The target is the galactitol-specific PTS transporter subunit IIB from Bacillota.

Target sequence: MKNKVVVATGTSHHKTEFAVDFIKDYCKKRKIDAEVKGVNVYEADFNALDPTVIVLIGPNNIKVNRPVVLGTAFVTKIGMEEVCEKIIGYLTK

Starting minibinder: SNQAKIARLLDKLEEILIKIIQKIYNKVKAKGGKGIVKRAAKLINKTVKSLMNRGYRILVKIFN

Computed backbone of the complex, before any changes:
């Protein structure tokens, strides 16, 4: 099973890149092999992407048959580690 | 496009909210125990998400 984290945002690309980099680094420290990609929530085809888990940042709500983790912590910079542990929980199931 | 304009305005709202919540969180850290600080972090993130959702809905109405 491929461990794919899709970070879906409706905000600027720069803020998406921060969240992606943070999650990548956290996964490396935890020795979890994961592909982490940022996408625009307005343009993404989540069925085609078929991610293990989606990290949703910004104001949007999405209807998908995949786990969704709220990534607001990556915007506020408060509680990011706890969110990363939640992400890893979906990757290690 | 209207989607791009909405995204730029949401970025500005986000920046304002981040400044406010950082001040609040720093005060909570200075006075609160670890349990209270953790609960405040969760509440802050839920509140920011809710306000961003509300801001988005308002902006969509403005731009049709």
């Amino acid at each position: 099973m491929k461990n794919k984290v899709v970070v879906a945002t409706g905000t600027s690309h720069h803020k998406t890149e921060f969240a992606v980099d943070f999650i990548k680094d956290y996964c490396k420290k935890r020795k979890i092999d994961a592909e982490v990609k940022g996408v625009n929530v307005y343009e993404a085809d989540f069925n085609a992407l078929d991610p293990t888990v989606i990290v949703l940042i910004g104001p949007n709500n999405i209807k998908v048959n995949r786990p969704v983790v709220l990534g607001t912590a990556f915007v506020t910079k408060i509680g990011m580690e706890e969110v990363c542990e939640k992400i890893i929980g979906y990757l290690t199931k | 496009s209207n989607q791009a304009k909405i995204a730029r305005l949401l970025d500005k709202l986000e920046e304002i909210l981040i400044k406010i919540i950082q001040k609040i969180y720093n005060k909570v850290k200075a006075k609160g125990g670890k349990g209270i600080v953790k609960r405040a972090a969760k509440l802050i993130n839920k509140t920011v998400k809710s306000l961003m959702n509300r801001g988005y809905r308002i902006l969509v109405k403005i731009f049709n």

All structures and binding outcomes here are predictions from a modelled interface, not measurements.

The first variant, I18W, ranks far lower than the starting design, which remains the parent sequence. In the binder's first helix, I18 rests against target V75, whereas tryptophan lies against target T76 and K77. Both binder helices lose contacts elsewhere, suggesting that the bulky ring disturbs the wider fit.

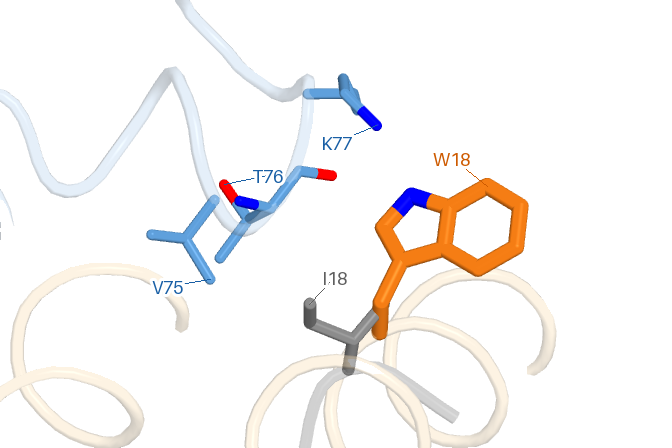
I18W, with the old side chain in gray, the new one in orange and target V75, T76 and K77 in blue. These views use one predicted model apiece and draw its polar contacts as dashes; the text goes by what most predictions agree on, which may be fewer bonds.

With Y56H, the modelled interaction gets weaker. This second-helix tyrosine spans target Y42 and P59, but the smaller, more polar histidine reaches only P59. Binder E14 also loses its packing, and binder K49 a hydrogen bond.

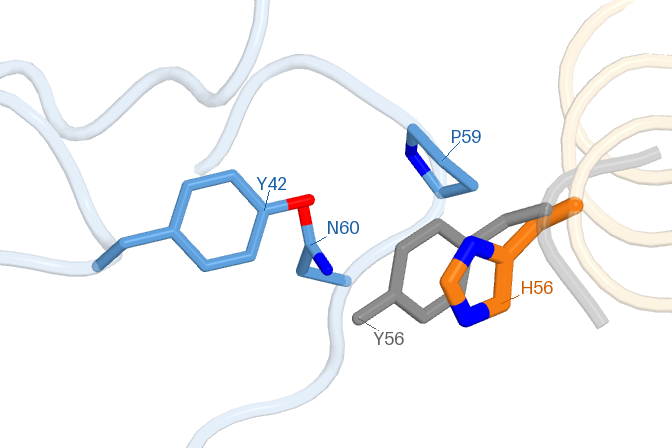
Y56H beside target Y42, P59 and N60.

D11Q/I21L/K38H/Y56L underperforms in silico. Binder H38 gains a hydrogen bond to target E82, but position 11 loses its bond to the backbone of target S12, and the new leucines give up target T76 and Y42. The cost cannot be assigned to one swap.

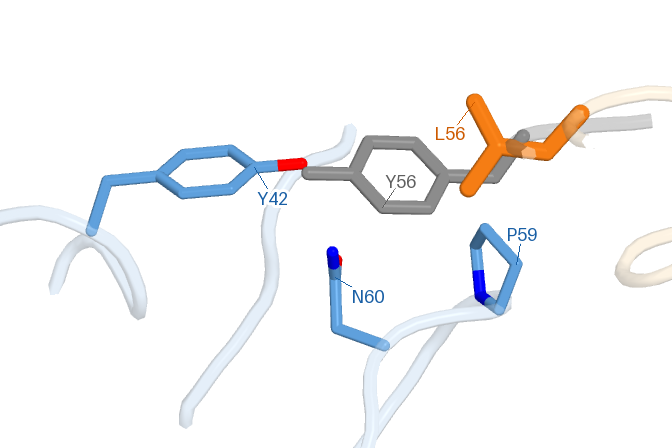
Y56L beside target Y42, P59 and N60.

D11H/Y25Q/K38A/A41M is predicted to be severely damaging, and the binder cannot be placed reliably. The swaps replace side chains that meet target S12, I78 and E82, but what the new ones do is unknown.

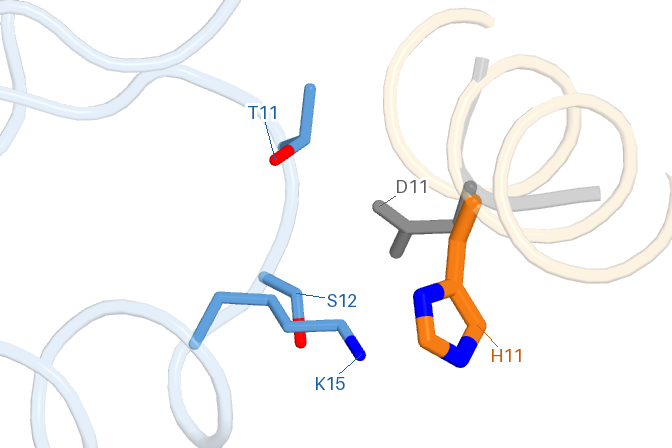
D11H near target T11, S12 and K15.

A7L ranks about level with the parent sequence and is not kept. The first-helix alanine only grazes target G10, while leucine reaches target Y42. Lost packing between binder E14 and target K15 may offset that gain.

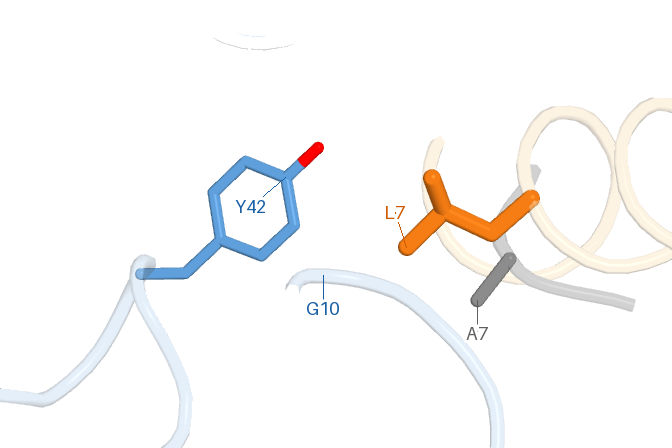
A7L with target G10 and Y42.

I18L/K42R/I44N/N53S is expected to hurt. Binder L18 adds contact with target T76, R42 forms a salt bridge to target E82, and S53 bonds to the backbone of target P59. Two losses may outweigh these gains: polar N44 no longer covers target I78, and binder Q22 releases the backbone of target T76.

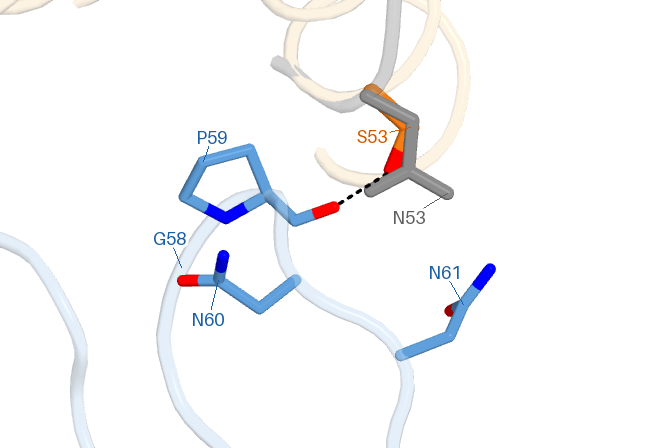
N53S along the target loop from G58 to N61.

Q3V/E14Q/N45W/N53F ranks far lower, with no dependable binding geometry. In the parent sequence, second-helix N45 sits against target T72 and A73 and hydrogen-bonds to target T76 and the I78 backbone. Tryptophan is unlikely to reproduce this compact polar network, though the other swaps may also contribute.

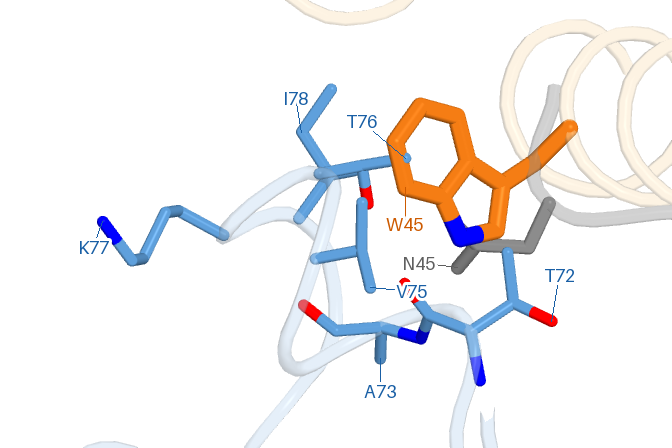
N45W laid onto the parent's pose, with target T72, A73, T76 and I78.

Under L10D/E14D/I21M/N45K, the modelled interaction gets much weaker and the binder's placement is uncertain. Losing the N45 amide is again a plausible cause, as is putting a charge at binder position 10, near the nonpolar ring of target P59.

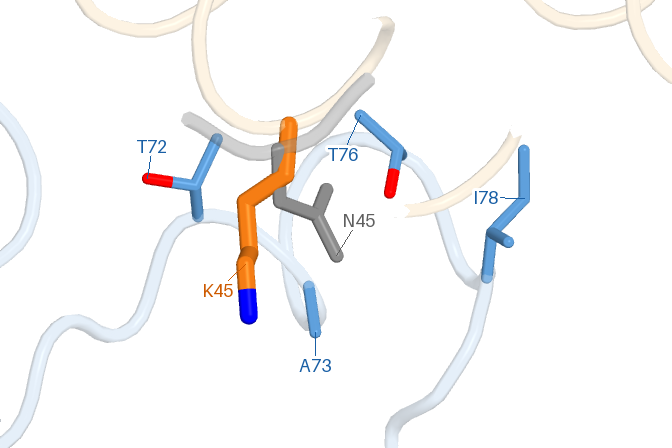
N45K with target T72, A73, T76 and I78.

E14L is predicted to be tolerated, with no gain to carry forward. First-helix E14 lies against target V75 and forms a salt bridge with target K15, while leucine makes no lasting contact. The bridge therefore seems dispensable, although new packing of binder M52 against target G58 may compensate.

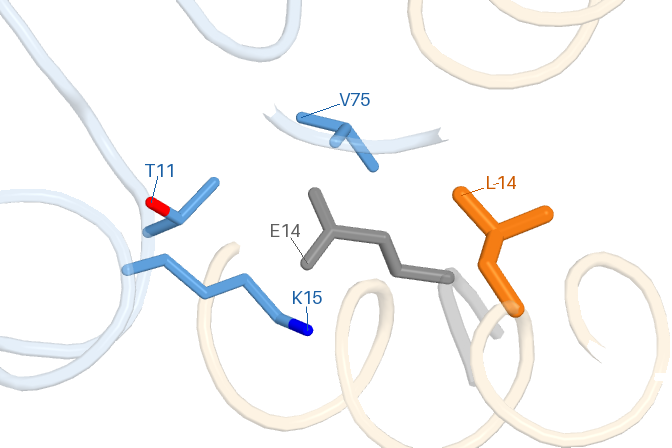
E14L near target T11, K15 and V75.

I21A outperforms the parent sequence by a wide margin in silico and takes its place. The first-helix isoleucine presses against target T76, whereas alanine only brushes target I78. The contacts do not explain the gain, but a smaller side chain may let the helices settle more comfortably around this part of the target.

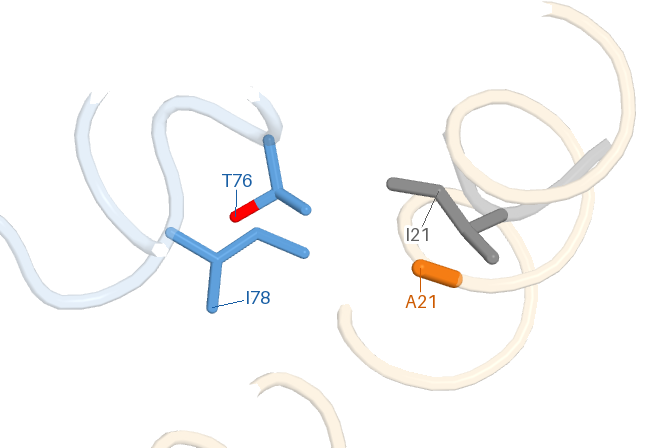
I21A beside target T76 and I78.

On the new parent sequence, E14R is expected to hurt badly. Arginine keeps the contact with target V75 but replaces the salt bridge with a positive charge close to target K15. Since leucine is tolerated here in the earlier background, repulsion is a likelier cause than the missing bridge.

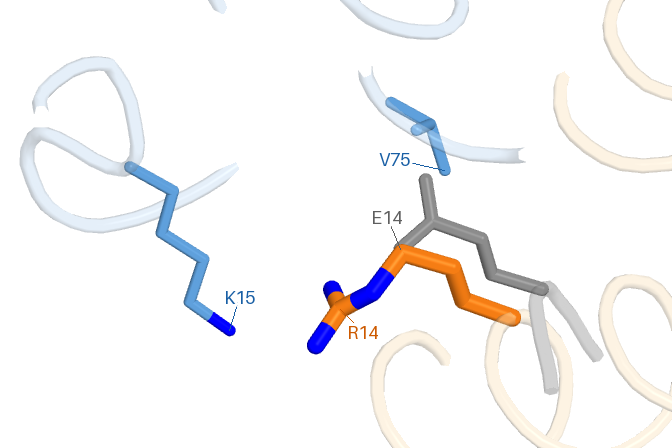
E14R with target K15 and V75.

A21L/Y25V/K46L/K49Q underperforms heavily in silico. Binder V25 still meets target I78, and Q49 trades a hydrogen bond to target N60 for one to T72. However, the binder shifts, and despite some new contacts, its Q22 and V48 both lose target T76. Renewed bulk at position 21 is a reasonable suspect, though it is not isolated here.

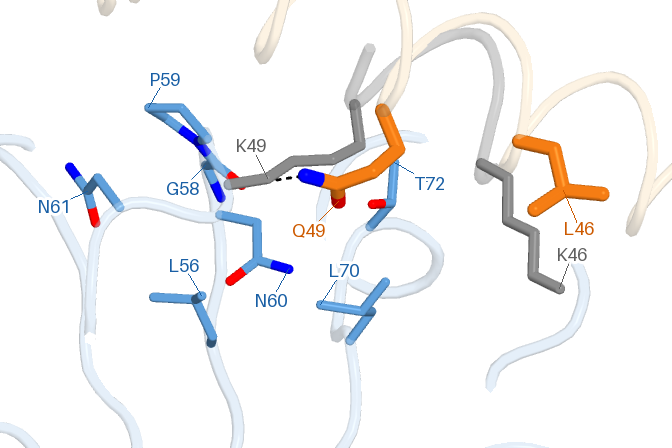
K49Q/K46L near target G58, N60, L70 and T72.

E14D/N45M/V48T/Y56N ranks far lower and yields no trustworthy complex. Methionine cannot supply the hydrogen bonds of binder N45, and the swaps at 48 and 56 put more polar groups where the parent sequence covers target T72, T76 and P59. Any of these could matter.

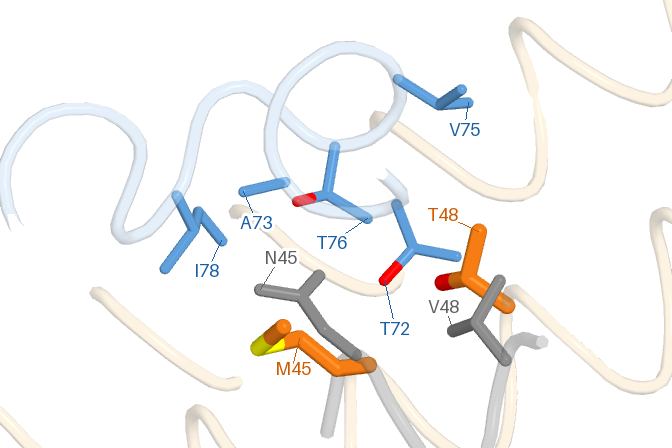
N45M/V48T with target T72, A73, V75, T76 and I78.

With Q3K/L10M/I18E/K49Q, the modelled interaction gets stronger, and this variant becomes the parent sequence. Binder K3 only skims target Y42, M10 settles onto target P59, and E18 trades target V75 for a salt bridge to K77. Binder Q49 keeps the bond to the target G58 backbone and exchanges the one to N60 for one to T72. No swap earns the credit alone, and K49Q also appears in a much lower-ranked variant.

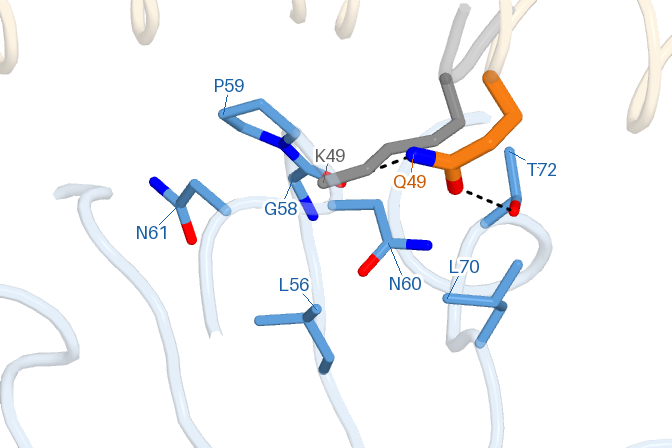
K49Q among target G58, N60, L70 and T72.

E18A/T47I/M52I/I58E leaves the ranking essentially unchanged and is not adopted. Binder A18 touches target V75 in place of T76 and K77, I52 moves from target V75 to P59 while keeping G58, and positions 47 and 58 stay off the interface. The E18 salt bridge appears optional, unless the other swaps mask its loss.

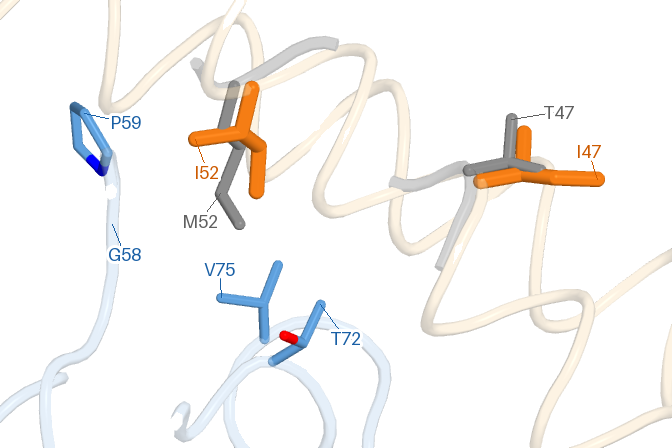
M52I/T47I with target G58, P59, T72 and V75.

D11N is predicted to be neutral, so the parent sequence stands. Asparagine keeps the hydrogen bond to target T11 but drops every contact with target K15, while binder A7 picks up target Y42. A negative charge seems unnecessary at this position.

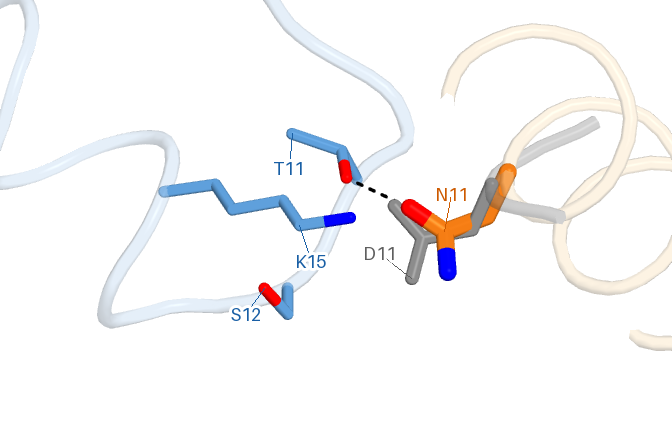
D11N near target T11, S12 and K15.

A7Y/Q22Y/N45Y/Y56P is predicted to be highly damaging, leaving the binding mode unresolved. Large rings replace both binder amides that hydrogen-bond to target T76. Proline removes the ring that covers target Y42, P59 and N61, and may also distort the second helix.

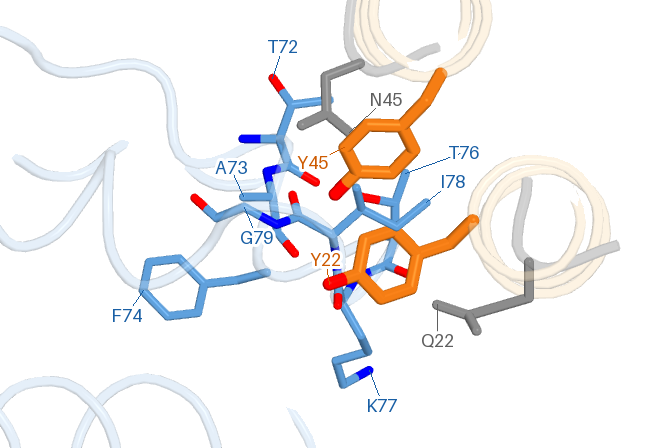
N45Y/Q22Y laid onto the parent's pose, with target T72, T76, K77 and I78.

The best design overall carries Q3K/L10M/I18E/I21A/K49Q. It ranks far higher than the start, and its interface is predicted with confidence.

Final sequence: SNKAKIARLMDKLEEILEKIAQKIYNKVKAKGGKGIVKRAAKLINKTVQSLMNRGYRILVKIFN

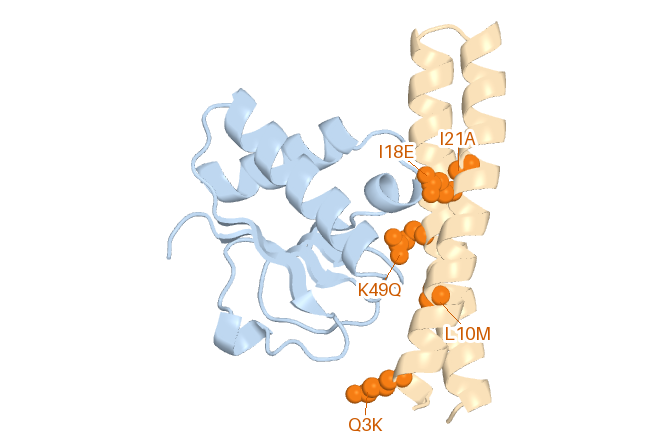
The final complex, with the target in pale blue, the binder in pale orange and side chains that differ from the start as orange spheres.

The predictions favor a binder that fits closely around target T72, T76 and I78 without crowding them. The clearest preference is for a small side chain at binder position 21, where alanine rests against target T76 in the final complex. Around it, the amides of binder Q22 and N45 supply hydrogen bonds, while Y25, I44 and V48 provide nonpolar cover. Every variant that replaces N45 ranks far lower, although each also carries other swaps.

At the target's G58 to N61 loop and nearby Y42, the predictions favor tyrosine at binder position 56. It is accompanied by nonpolar side chains at 10 and 52 and by amides at 49 and 53 that bond to the target backbone, though none of these four is tested alone.

Individual salt bridges from binder positions 11, 14 and 18 appear negotiable, and added contacts do not by themselves raise the ranking. The predictions argue against a positive charge at 14 facing target K15, tryptophan at 18, bulk at 21 and a smaller ring at 56, and more tentatively against disturbing the hydrogen bonds of binder Q22 and N45.